# Tuning a minibinder against a Ruaniaceae polyketide cyclase family protein

The target is a Ruaniaceae protein annotated as "polyketide cyclase / dehydrase and lipid transport", and the sequence here may be a single domain of it.

Target sequence: MTSTTASRVFSARASTTFAHLTTLPRHEVLIPFTRITARPAPAQVGDTIVAVTGGLLRDVMLVTEARPPDDDPCAHARCSPSGVITFRKVGPVLLGTARIRVTPLGRNTCRVDWTEEVHLVGPLRLLGPVIAPALHVMTARALRVLDGTIRPSPGS

Starting binder, 63 residues: MSALEYVERVAALMRRFYVLVAENEGVEDEVERRGLEELRRRLDAAERALGELRDYYRRRFGQ

Co-folded model of the target and the binder:
């Protein structure tokens, strides 16, 4: 099991950022070389998502947790304003978990942590050492692309 | 899927990962830069292993 996390601070409401990240067909625009089959609506627990990268790396996922964030930060230990969506990878090539956590830092600022915890199975094991670094680069790039999409244009 | 067909499909996926590295050269974030360097190292090692596998299958199947 290998784990990687990409993180980014957004100048956007946590709820807006989370909504973009949980409209799963949009991931096709964010993640290169990847086709996404998913319900074209905000993700819910029980949804199935299929991602195929390079026509070969098939990743079937089940949403096991989906909780939107509050937009206001909270410092109290019992207050949890973060939103989270969790995916269980059920194969055929990848097992493990993906989690996207959106934490408000201010009313119009949030931090996204995208964690991929993966175990490669079956015939693609030649790529075993490649998968976690590739996921890190792809998720970090996805967050950069999203940030460029939801950031207000200069001069507007 | 034949053994050589499998090798070529893995090679195609690896070429896409190399494109990903090239397209993201010049990122300023140090964590991302280190991630790209690690991916490149892992791809280079996998490419060598795939080349050896391809040579083995070509000898076995008379290519």
């Amino acid at each position: 099991m290998t784990s990687t996390t990409a993180s980014r601070v957004f100048s956007a409401r946590a709820s807006t950022t989370f909504a973009h990240l949980t409209t799963l067909p949009r991931h096709e625009v964010l993640i290169p070389f990847t086709r996404i089959t998913a319900r074209p609506a905000p993700a819910q627990v029980g949804d199935t998502i299929v991602a195929v990268t390079g026509g070969l790396l098939r990743d079937v996922m089940l949403v096991t947790e989906a909780r939107p964030p509050d937009d206001d930060p909270c410092a109290h230990a019992r207050c949890s304003p973060s939103g989270v969506i969790t995916f269980r990878k059920v194969g055929p090539v990848l097992l493990g978990t993906a989690r996207i956590r959106v934490t408000p830092l201010g009313r119009n600022t949030c931090r996204v942590d995208w964690t991929e915890e993966v175990h490669l199975v079956g015939p693609l094991r030649l790529l075993g050492p490649v998968i976690a670094p590739a996921l890190h680069v792809m998720t970090a790039r996805a967050l950069r692309v999203l940030d460029g999409t939801i950031r207000p244009s200069p001069g507007s | 899927m034949s053994a050589l067909e499998y090798v070529e499909r893995v090679a195609a996926l690896m070429r896409r990962f190399y494109v990903l590295v090239a397209e993201n050269e010049g990122v300023e974030d140090e964590v991302e830069r280190r991630g790209l360097e690690e991916l490149r190292r892992r791809l280079d090692a996998a490419e060598r292993a795939l080349g050896e596998l391809r040579d083995y299958y070509r000898r076995r199947f008379g290519q």

The site is a largely hydrophobic helical stretch of the target, running from P123 to R144, together with a neighbouring patch around F33 and T53 to L57. The binder lays two helices across it, joined by a loop.

All structures and binding outcomes here are computed predictions, and none comes from an experiment. Each mutant is compared with the template, meaning the best design so far.

## The loop and the second helix

Problem: Binder loop residue V27 only grazes target R144. Does V27E affect binding?

Solution: It seems to: predicted binding weakens sharply, so V27 stays. E27 forms a salt bridge with target R144, and binder N24 gains contact with target R141. The cost may come from putting another charge into an already acidic stretch, where a nonpolar side chain sits more comfortably.

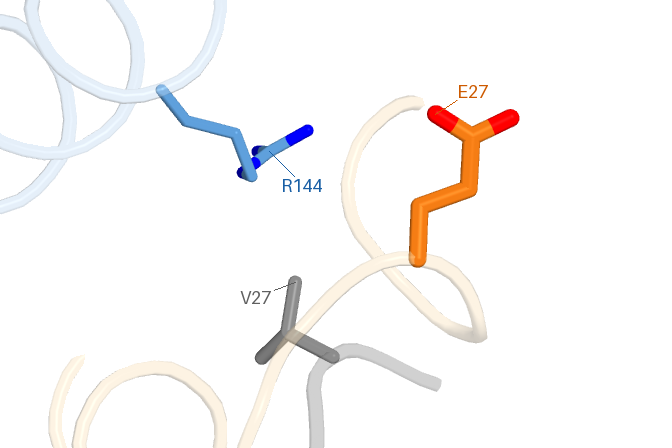
V27E beside target R144, with the old side chain in gray, the new one in orange and the target in blue. In every panel, a dashed line is a polar contact in that particular model; the text counts only contacts that most of the models share.

Problem: L43, on the binder's second helix, rests against target V130. Should L43D go into the affinity-maturation round?

Solution: No; it is predicted to undermine binding badly. D43 hardly reaches V130 and the pose shifts, with binder Y6 losing its hydrogen bond to the backbone of target P123. A short, charged side chain is probably a poor partner for valine, and aspartate also tends to destabilize helices.

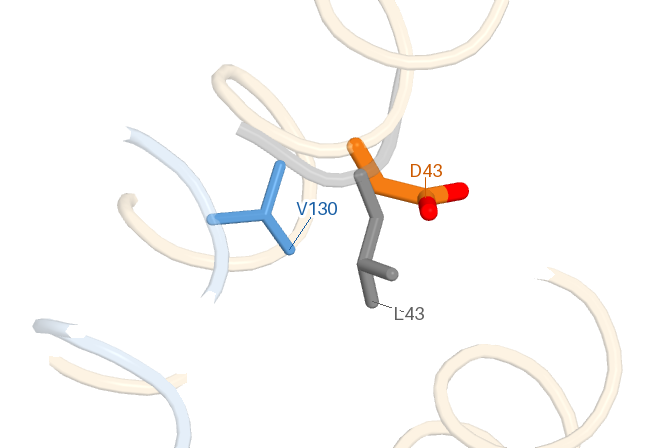
L43D beside target V130.

Problem: G35, in the same binder helix, makes only glancing contact with target H136 and V137. How would a mutant differing only by G35H compare in affinity?

Solution: Its predicted affinity is higher, and it becomes the template. H35 lies against target H136, probably filling space that glycine leaves empty. Replacing a flexible glycine may also steady the helix.

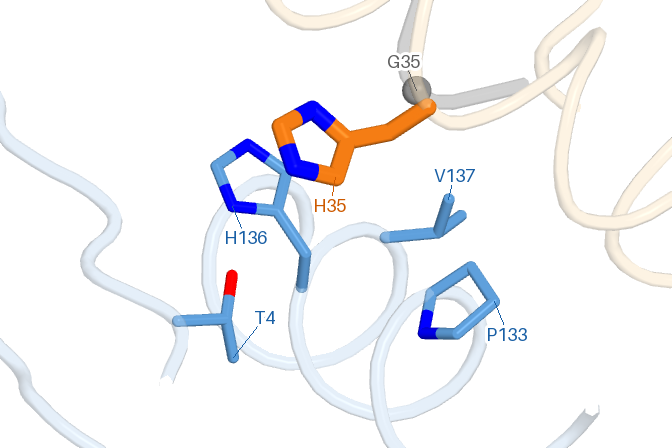
G35H with target T4, P133, H136 and V137.

Problem: One turn along, binder L39 sits against target P133, A134 and V137. Does L39F change binding?

Solution: It doesn't appear to in the prediction, so L39 stays. The ring keeps those partners and adds target V130, while binder E38 loses touch with target P133. Leucine seems to cover this hydrophobic patch well enough already.

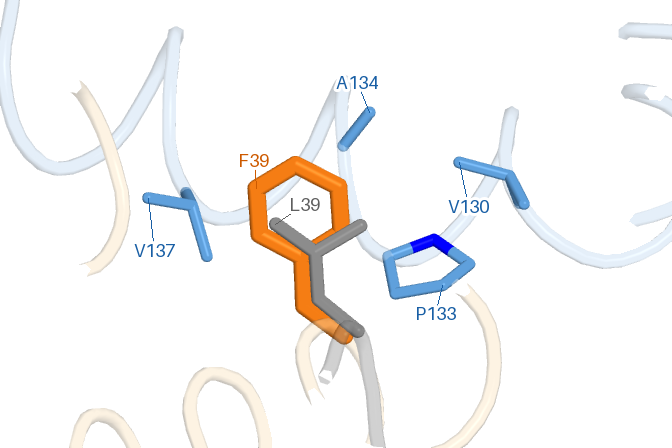
L39F with target V130, P133, A134 and V137.

Problem: Binder loop residue E28 has no lasting contact with the target. Is E28D worth carrying forward?

Solution: It is optional; predicted binding is unaffected, and the template keeps E28. D28 finds no steady partner either, so shortening the side chain while keeping its charge probably changes little at the interface.

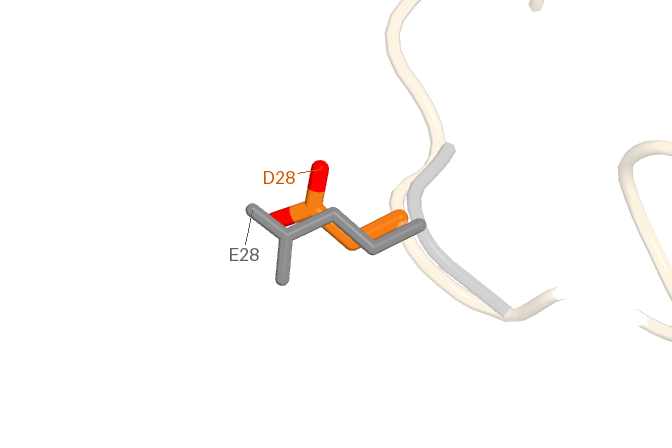
E28D, with no target residue near enough to draw.

## The edges of the helical face

Problem: R16, on the binder's first helix, leans on target F33. Imagine the template with R16T alone: how does its affinity compare?

Solution: Computed affinity is comparable, and R16 stays. Threonine still touches F33, which suggests that this contact needs neither arginine's length nor its charge.

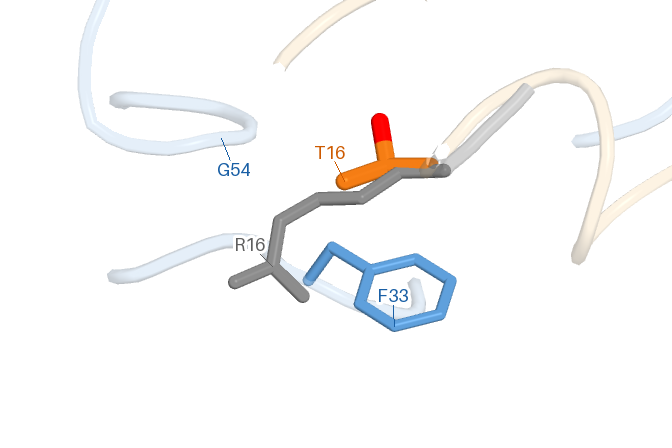
R16T with target F33 and G54.

Problem: Binder Y6, early in the first helix, touches target P123 and L124 and hydrogen-bonds to the P123 backbone. Does Y6R make a difference?

Solution: Apparently not: modelled binding is about the same, and Y6 stays. R6 keeps contact with P123 but gives up L124 and the hydrogen bond. Those interactions may contribute little in this template.

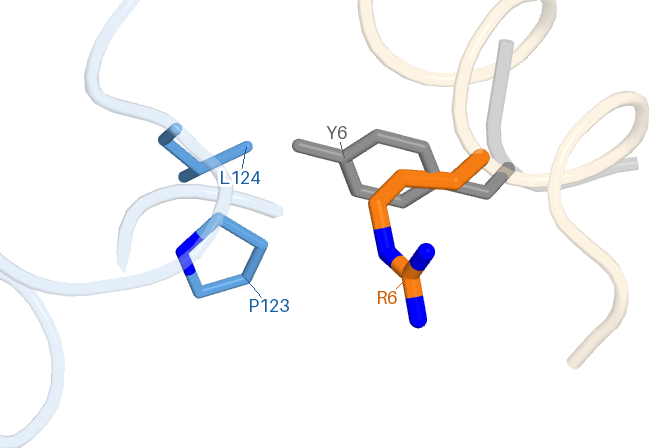
Y6R with target P123 and L124.

Problem: On the binder's second helix, H35 lies against target H136. Should H35Y go into the next round?

Solution: Either choice works; predicted binding holds level, and H35 stays. Tyrosine keeps H136 and also reaches target P133. Both rings seem able to fill the space, so the earlier gain probably does not depend on chemistry unique to histidine.

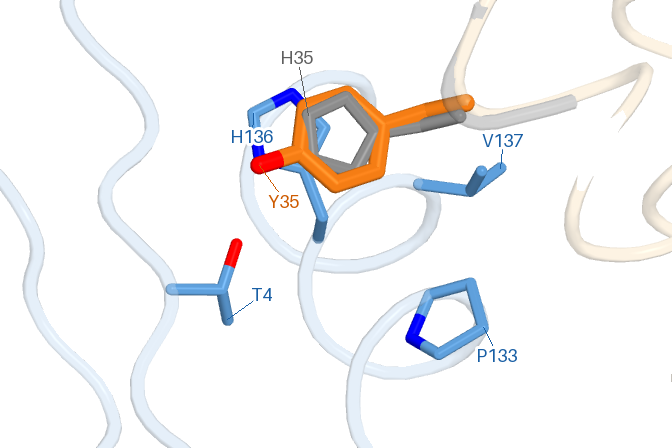
H35Y with target T4, P133, H136 and V137.

Problem: Binder R16 touches target F33, and R16E reverses its charge. How would this mutant's affinity compare with the template's?

Solution: Predicted affinity is roughly unchanged, so R16 remains. Glutamate contacts F33 too. With positive, neutral and negative side chains faring alike, charge seems to matter little here.

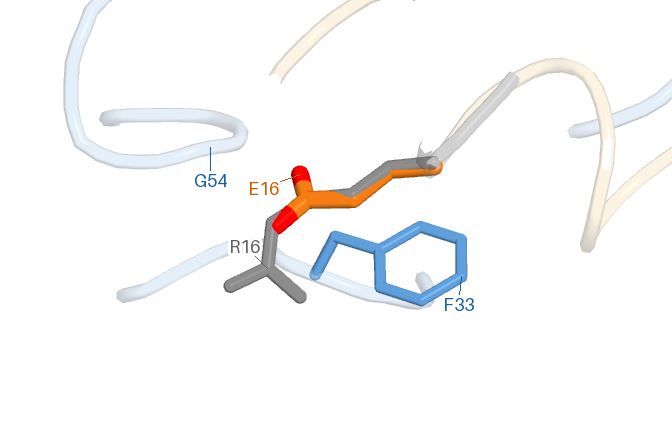
R16E with target F33 and G54.

## The loop and the target's arginines

Problem: Binder loop residue N24 touches target V137 and hydrogen-bonds to target R144. Does N24E affect binding?

Solution: It seems to: predicted binding improves, and N24E joins G35H in the template. E24 rests against target R141 and forms salt bridges with both R141 and R144. An acid that reaches two arginines a helical turn apart is a plausible source of the gain.

Contacts also rearrange farther away, which may contribute. Binder A3 and V7 now meet target P123, while binder Y6 leaves it and hydrogen-bonds to the backbone of target L56. Binder L13 loses target L56 and L57.

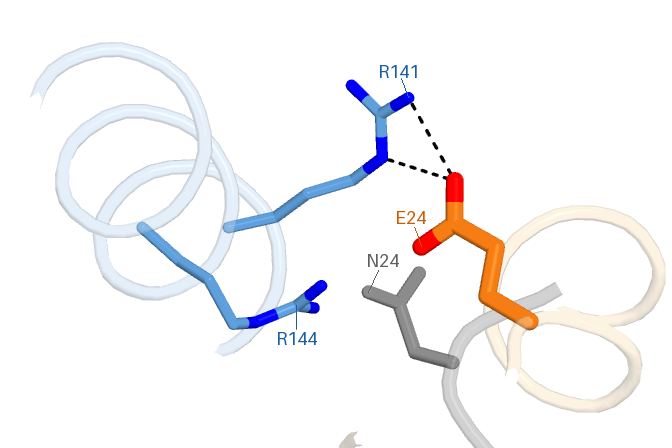
N24E with target R141 and R144, the old binder laid onto the new pose.

Problem: In this template, binder E28 still has no steady target partner. Should E28D be included now?

Solution: It is optional; computed binding barely moves, and E28 stays. This time D28 forms a salt bridge with target R8. An exposed ion pair can be worth little because water competes for both charges, which may be the case here.

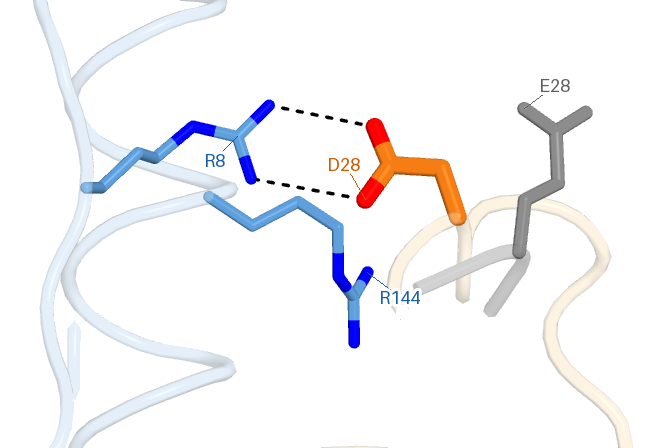
E28D with target R8 and R144.

## The first helix and its adjoining loop

Problem: Binder M14 lies on target L127 and V130. If only M14F is introduced, how does affinity compare?

Solution: It is predicted to be comparable, and M14 stays. F14 keeps both partners and adds target I131 and A134. Meanwhile, binder E24 loses both salt bridges, and binder E25 takes over the one to target R141. Broader packing may be offset by poorer charge pairing.

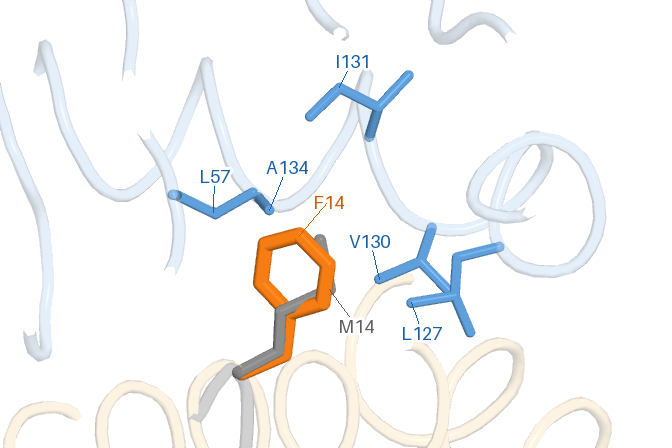
M14F with target L57, L127, V130, I131 and A134.

Problem: M14W puts a larger ring where binder M14 meets target L127 and V130. Does it alter binding?

Solution: Not noticeably in the prediction, so methionine remains. W14 adds target L57, L120 and I131, and binder L43 gains contact with target V130. Again, binder E24 loses its salt bridges while E25 pairs with target R141. There seems to be room for bulk, perhaps with the same trade-off.

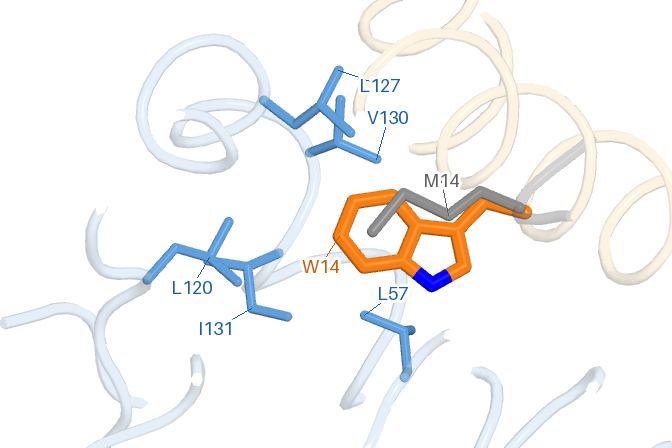
M14W with target L57, L120, L127, V130 and I131.

Problem: In the binder loop, V27 just brushes target R144. Does V27M belong in the maturation round?

Solution: It is optional; modelled binding is about the same, and V27 stays. M27 also only brushes R144, while binder V10 picks up target L57. Set beside V27E, which was tested on an earlier template, this suggests that the position accepts another nonpolar side chain more readily than an acid.

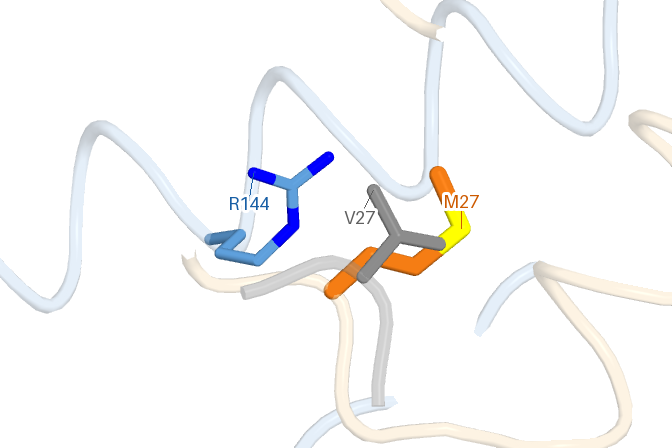
V27M beside target R144.

Problem: Binder F17, in the first helix, now sits against target P32, V137 and M138. What affinity would you expect with F17M as the only mutation?

Solution: Predicted affinity is far lower than the template's, so F17 stays. M17 leaves those partners and touches target V130 instead. Binder A3 and V7 lose target P123, and the hydrogen bond from binder Y6 returns from target L56 to P123. New contacts from binder V19 and L20 do not make up the loss. The rigid ring probably spans the target's loop and helix in a way that flexible methionine cannot.

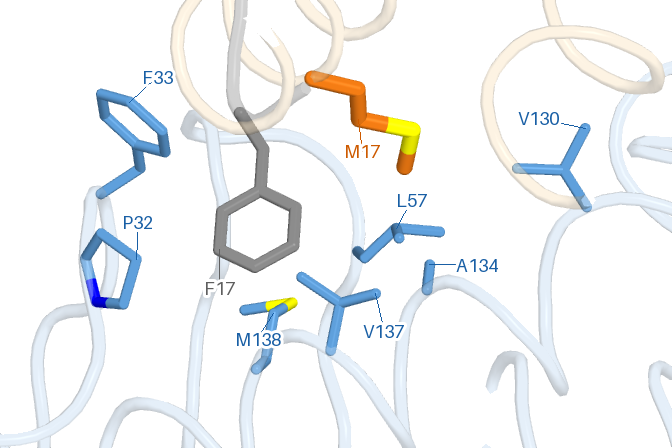
F17M with target residues including P32, V130, V137 and M138.

Problem: Binder A11, also in the first helix, tucks against target L127. Does A11K affect binding?

Solution: It seems to: predicted binding weakens, and A11 stays. K11 makes no lasting target contact. As with F17M, binder A3 and V7 lose target P123, and binder Y6 moves its hydrogen bond back there. A long, charged side chain probably fits poorly where alanine allows a close approach to leucine.

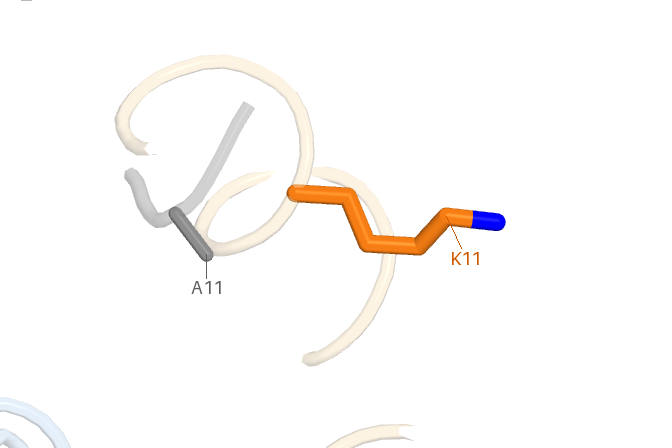
A11K, the old binder laid onto the new pose, with no target residue near enough to draw.

## The whole interface

The best design carries G35H+N24E. It is predicted to bind far better than the starting binder, and its interface is modelled with confidence.

Final sequence: MSALEYVERVAALMRRFYVLVAEEEGVEDEVERRHLEELRRRLDAAERALGELRDYYRRRFGQ

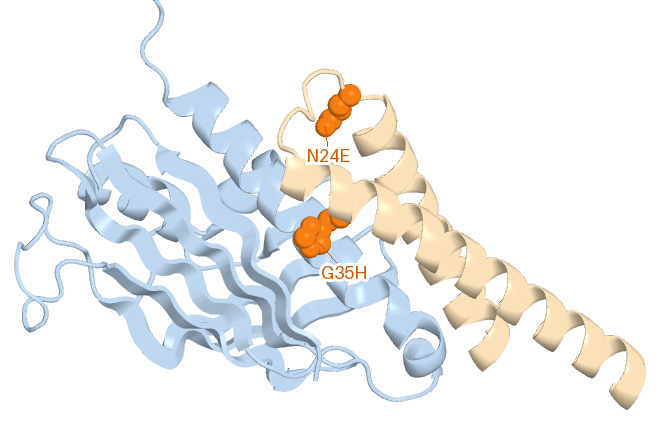
The final complex, with the target in pale blue, the binder in pale orange and the side chains changed by G35H+N24E as orange spheres.

The predictions favor a hydrophobic binder face along the target's helical stretch. Binder V7, V10, A11 and M14 gather around target L127, while binder L36 and L39 cover target V137. Position 17 does much better with phenylalanine than methionine, and position 11 does better with a small alanine than lysine. Around that face, they favor a ring such as histidine or tyrosine at binder position 35, against target H136. They also favor glutamate at binder position 24, which pairs with target R141 and shares target R144 with binder E32.

The changes to avoid are an acid at binder position 27 or 43, lysine at 11 and loss of the ring at 17. Binder positions 6, 16 and 28 tolerate the mutations tried, and larger hydrophobic side chains at 14, 27 and 39 bring no predicted gain. An extra contact or salt bridge is not enough by itself, so judge each mutation by what happens across the whole interface.